Substitutions in a minibinder against GreA

The target is the bacterial transcription elongation factor GreA.

Target sequence: MGLDDVYLTPQGYEKLKEELEYLEKTKRREISKALEYARSLGDISENAEYDSAKNEQAHCEKRIAELKDKLSRAKVIDSKNIPQDQVFFGAKVLLSDLDTAEECEYMLVSKEEADYEAGKISLDSPVGKAILQKRVDDIVEINVPAGIIKYKILKISR

Starting binder sequence: DEYEGYSKEELEILRKILEKLEPIQKKFRAYLFHGKELSEEELKEQFRKRKRIARIKKILKANQ

All structures and binding effects here are computed predictions, not measurements.

1. F47S with A54Q: predicted binding deteriorates versus the starting design, which remains the incumbent. The binder's F47, in helix 2, lies against target V144, A146, G147 and I149. Serine hydrogen-bonds to the A146 backbone but gives up G147 and I149, while binder residue 54 shifts from target D99 to T100. Lost hydrophobic coverage is a plausible cause, though neither substitution is tested alone.

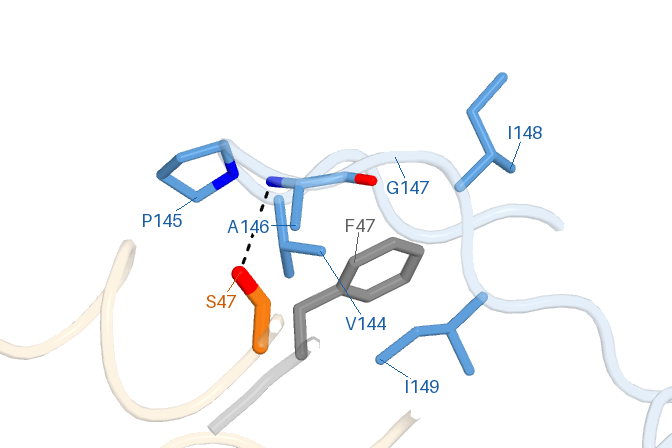
F47S beside target V144 through I149, with the old side chain gray, the new one orange and target residues blue. Dashes in these pictures mark polar contacts in a single prediction; the text goes by what most predictions agree on, which may be fewer bonds.

2. L32M with A54K is modelled as unfavorable for binding. In helix 1, the binder's L32 backbone hydrogen-bonds to target S125 and V127. Methionine reaches more hydrophobic surface, including target I142 and V144, but those bonds disappear, as does the one from binder F33 to target S122. New salt bridges, including K54 to target D99, apparently cannot compensate.

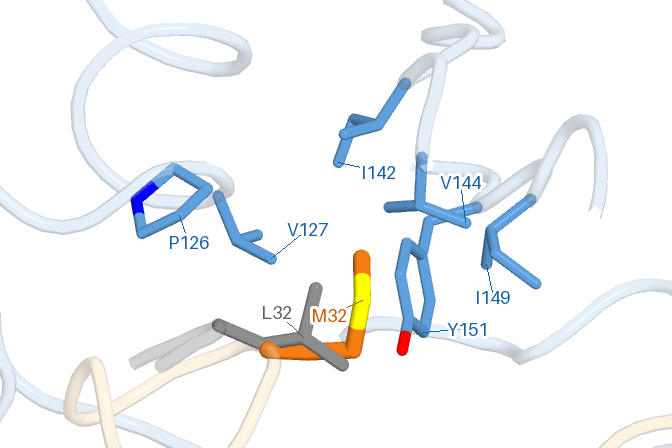
L32M near target V127, I142, V144 and I149.

3. The expected outcome of E40Q with L43P is a loss of binding. Both original side chains rest on target P145, and neither replacement keeps a steady contact. Proline also lacks the amide hydrogen needed for helical hydrogen bonding, so it may distort helix 2.

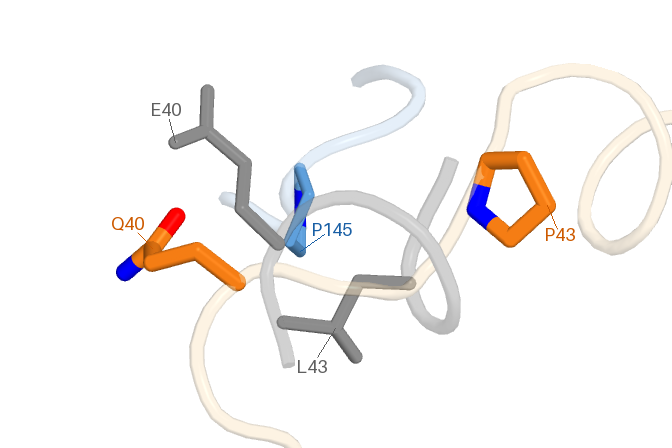
E40Q and L43P beside target P145.

4. With H34L and F47Y, predicted target engagement improves, and this mutant becomes the incumbent. Binder L34 still lies against target A114, D115 and Y116, although histidine's bond to the Y116 backbone is gone. Binder Y47 keeps the ring's contacts and adds a hydrogen bond to the target I148 backbone, while binder K51 gains a salt bridge to target D99. Adding a polar anchor without sacrificing packing could explain the gain, but L34 may contribute too.

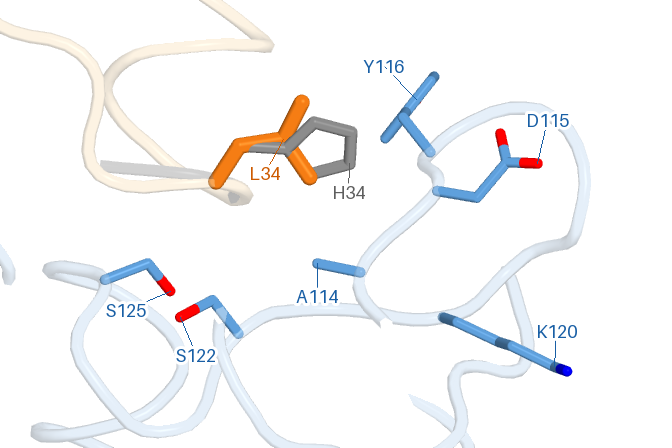
H34L near target A114, D115 and Y116.

5. Making L32V and E40V would probably compromise binding. Binder V32 keeps the backbone hydrogen bonds but touches target V127 instead of I149, and binder V40 still meets target P145. Valine may be too short to reach I149, and its branching near the backbone suits helices poorly at either position.

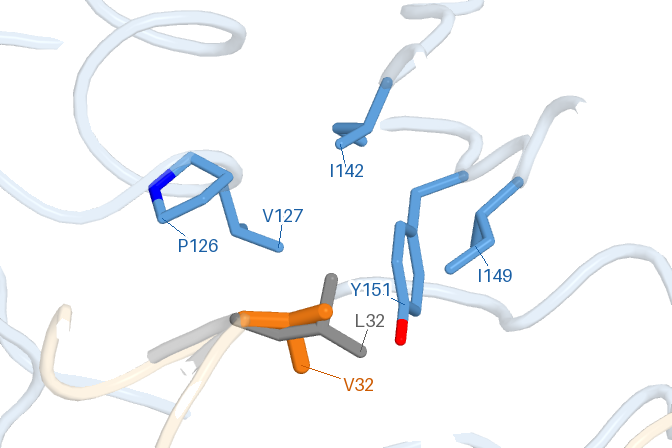
L32V near target P126, V127 and I149.

6. R50Y with K61R: computed binding improves, and both substitutions are carried forward. Binder R50 forms salt bridges with target D97 and D99. Tyrosine instead hydrogen-bonds to and lies against both, while keeping target I149. Where binder K61 has no stable partner, arginine bonds to the target T100 backbone and touches A101. Tyrosine seems well matched to a spot where acidic and hydrophobic residues meet, and R61 extends the interface, so either could help.

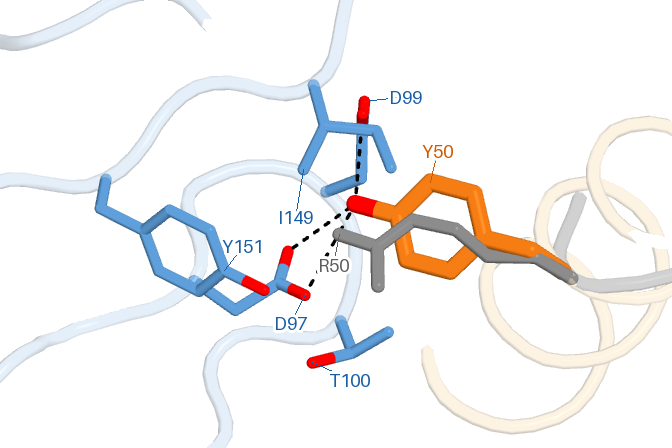
R50Y near target D97, D99 and I149.

7. D1S with R29K is predicted to be neutral for binding, so the incumbent stays. The binder's first residue makes no lasting target contact in either form. Binder K29 keeps arginine's contact with target Y116 and adds a salt bridge to E102, which brings no evident benefit.

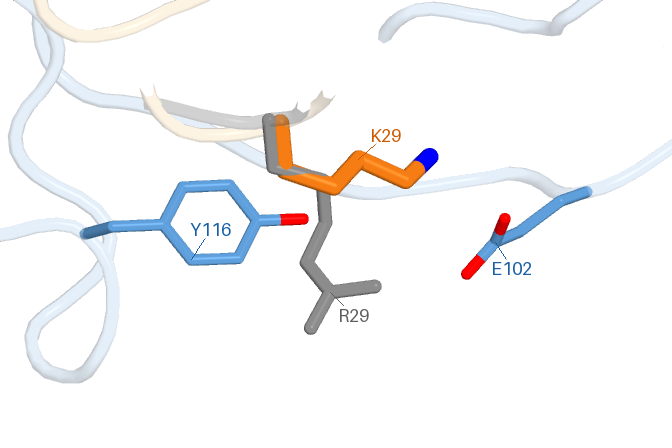
R29K with target E102 and Y116.

8. The modelled outcome of R48Y with K51M is no real change in binding, and neither is kept. Binder Y48 picks up target A146, M51 trades a salt bridge with target D99 for simple packing, and binder Y47 stops leaning on target I148. These changes may cancel, or each may matter little.

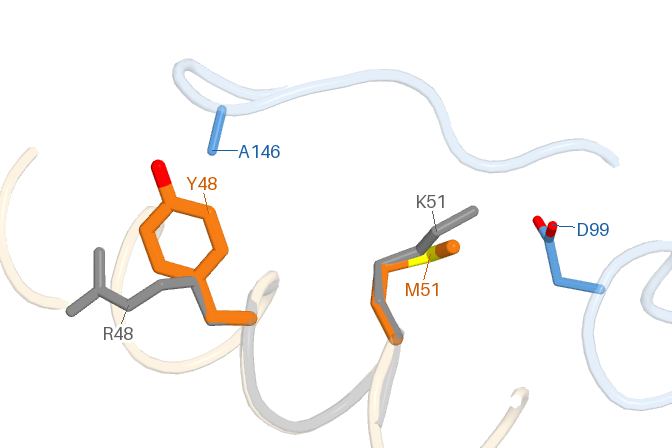
K51M and R48Y with target D99 and A146.

9. With Y47A and A54K, predicted target engagement falls far below the incumbent's. Binder A47 touches only target P145 and A146, abandoning V144, G147, I148 and I149 along with the backbone hydrogen bond. Binder K54 forms a salt bridge to target D97 but loses alanine's fit against D99 and T100. Removing the ring is the likeliest cause, though the longer residue at 54 may add to the damage.

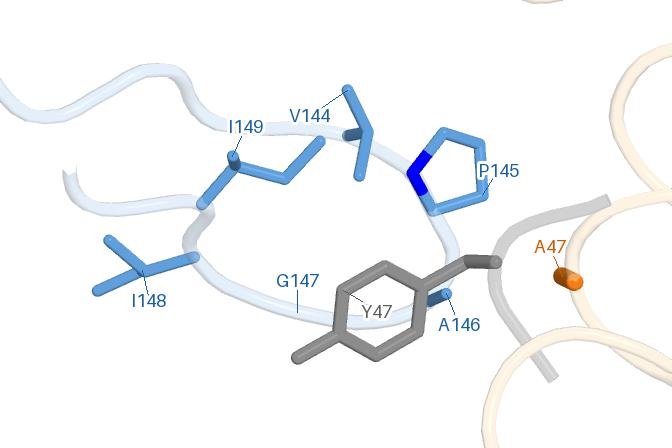
Y47A beside target V144 through I149.

10. Making I17R and R29K would probably leave binding unchanged, and the incumbent stands. Binder position 17 has no steady target partner before or after, and K29 stays on target Y116. This time K29 forms no salt bridge to target E102, suggesting that pairing is marginal. Binder K57 loses its own bridge to E102 at no apparent cost.

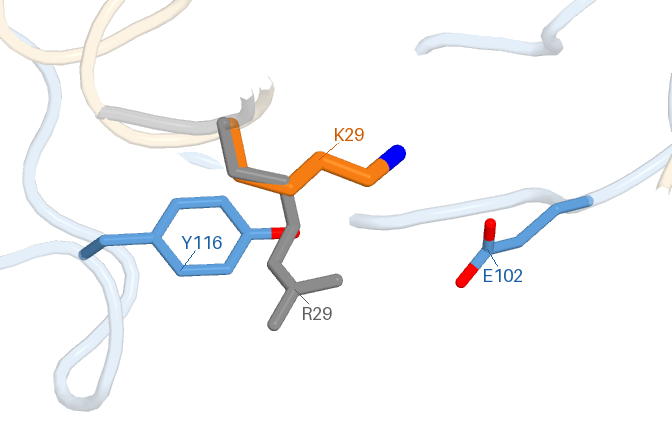
R29K beside target Y116 and E102.

11. I17R with R48Y: predicted binding holds steady, so neither is adopted. Binder R17 again finds no partner, and Y48 again meets target A146. As in mutant 8, this extra contact seems to add little.

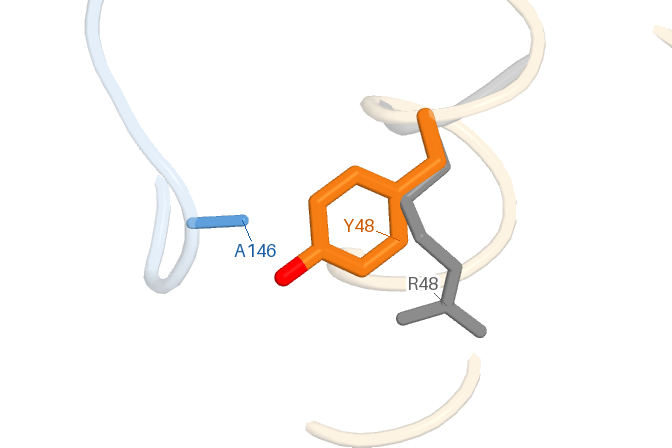
R48Y beside target A146.

12. R29Y with A54R is modelled as strongly unfavorable for binding. Binder Y29 stays on target Y116, and R54 adds salt bridges to target D97 and D99. However, packing is lost between binder F33 and target Y151, binder Y47 and target I148, and binder Y50 and target D97. A bulky residue at 54 may displace these aromatics, although Y29 could share the blame.

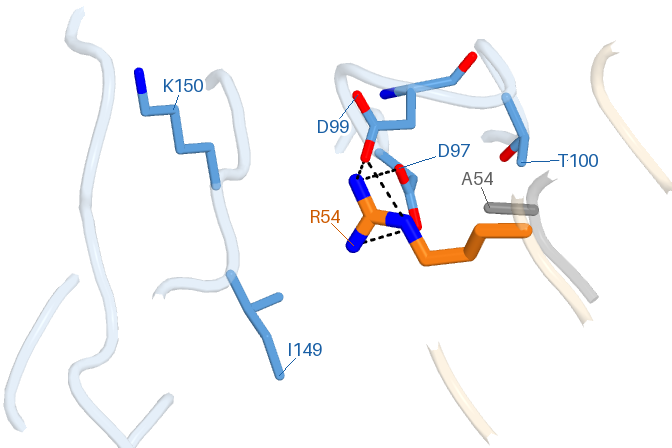
A54R near target D97, D99 and T100.

13. The expected outcome of Y47F with Y50R is a loss of binding. Restoring these starting residues removes the contacts with target I148, including the backbone hydrogen bond, and brings back the salt bridges to D97 and D99. Since binder L34 and R61 remain, the tyrosines evidently matter as a pair, though their individual shares are unresolved.

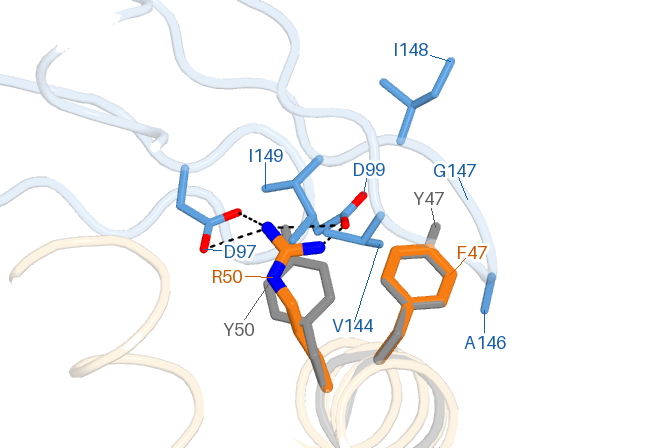
Y47F and Y50R near target D97, D99, V144, I148 and I149.

14. With F33M and R61Y, computed target engagement is reduced. Binder F33 nestles among target Y106, Y116, I121, V127 and Y151. Methionine preserves the backbone hydrogen bonds and most of that packing but misses Y151. Binder Y61 keeps target A101 and loses the T100 hydrogen bond. A less well filled pocket, the missing bond or both could be responsible.

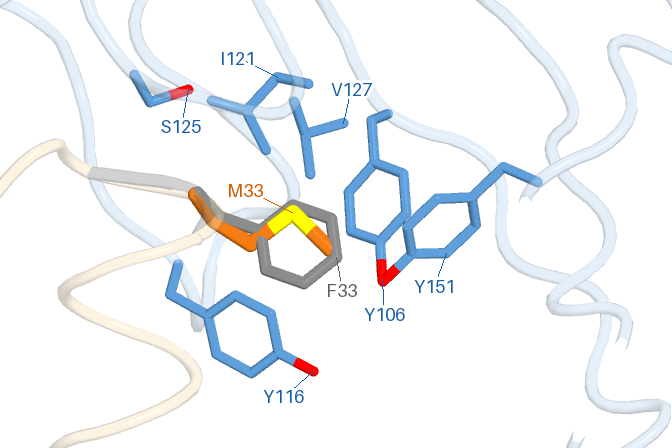
F33M among target Y106, Y116, I121, V127 and Y151.

15. Making L34F and Y47S would probably compromise binding severely. Binder F34 covers much the same surface as leucine, plus target D115. Binder S47 retains target V144 and bonds to the A146 backbone but no longer reaches G147, I148 or I149. Together with mutants 1 and 9, this points to the missing ring at 47.

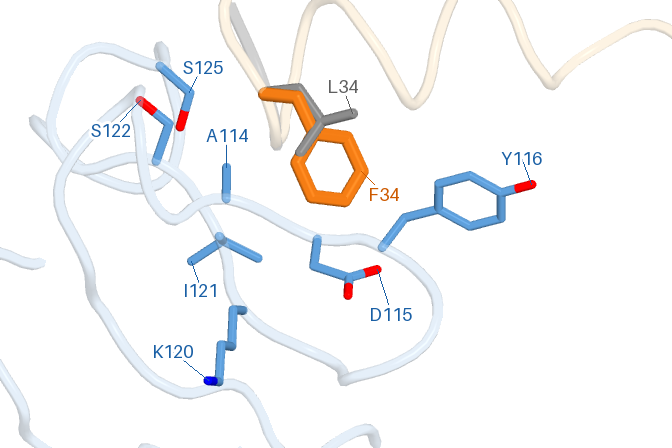
L34F near target A114, D115 and Y116.

16. R29M with Y50L: predicted binding deteriorates versus the incumbent. Binder M29 still touches target Y116. Binder L50 keeps target I149 but loses all contact with D97 and D99, and binder F33, A54 and R61 shed some packing too. Leucine appears to satisfy only the hydrophobic side of this site.

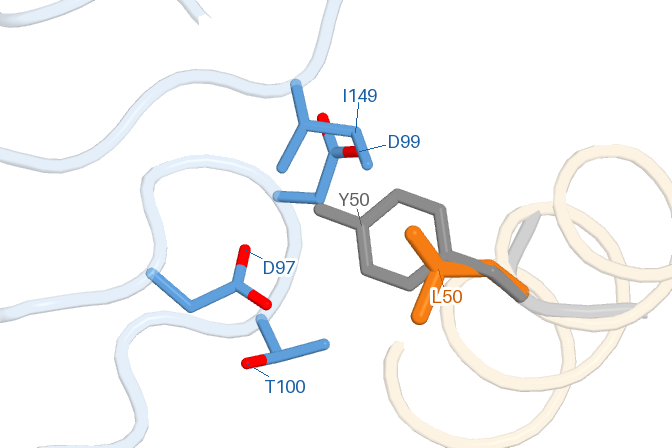
Y50L near target D97, D99 and I149.

The best design is mutant 6, which carries H34L, F47Y, R50Y and K61R. It is predicted to bind far better than the starting design, with a confidently modelled interface.

Final binder sequence: DEYEGYSKEELEILRKILEKLEPIQKKFRAYLFLGKELSEEELKEQYRKYKRIARIKKILRANQ

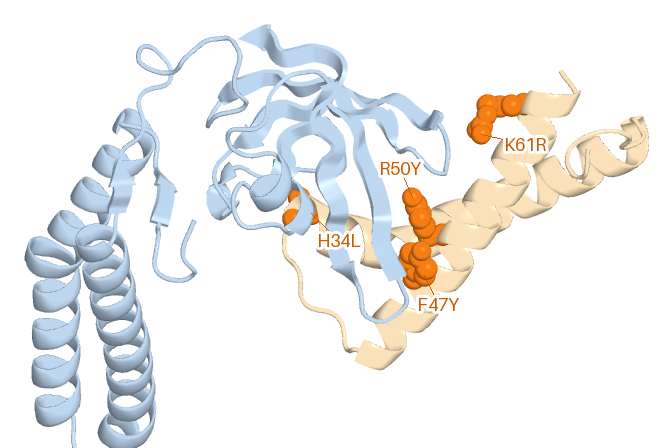
The final complex, with the target pale blue, the binder pale orange and the side chains from H34L, F47Y, R50Y and K61R as orange spheres.

Substitutions always come in pairs here, so preferences at single positions are inferred. On binder helix 1, the predictions favor leucine at 32, reaching target I149, and phenylalanine at 33, filling the tyrosine-lined pocket. Their backbone hydrogen bonds to target S122, S125 and V127 look worth preserving, and leucine is compatible with the neighboring position 34.

On binder helix 2, they favor an aromatic ring at 47 over the target's V144 to I149 stretch, preferably tyrosine for its bond to the I148 backbone. Tyrosine also suits binder position 50, where it engages target D97 and D99 as well as I149. Binder E40 and L43 against target P145, a small alanine at 54 and an arginine at 61 bonding to target T100 complete the favored surface.

The predictions argue against small residues at binder position 47, proline within helix 2 and long side chains at 54, even ones that form salt bridges. The changes tried at binder positions 1, 17, 48 and 51 make little difference. Overall, they favor well-seated aromatic rings backed by hydrogen bonds over additional charge pairs.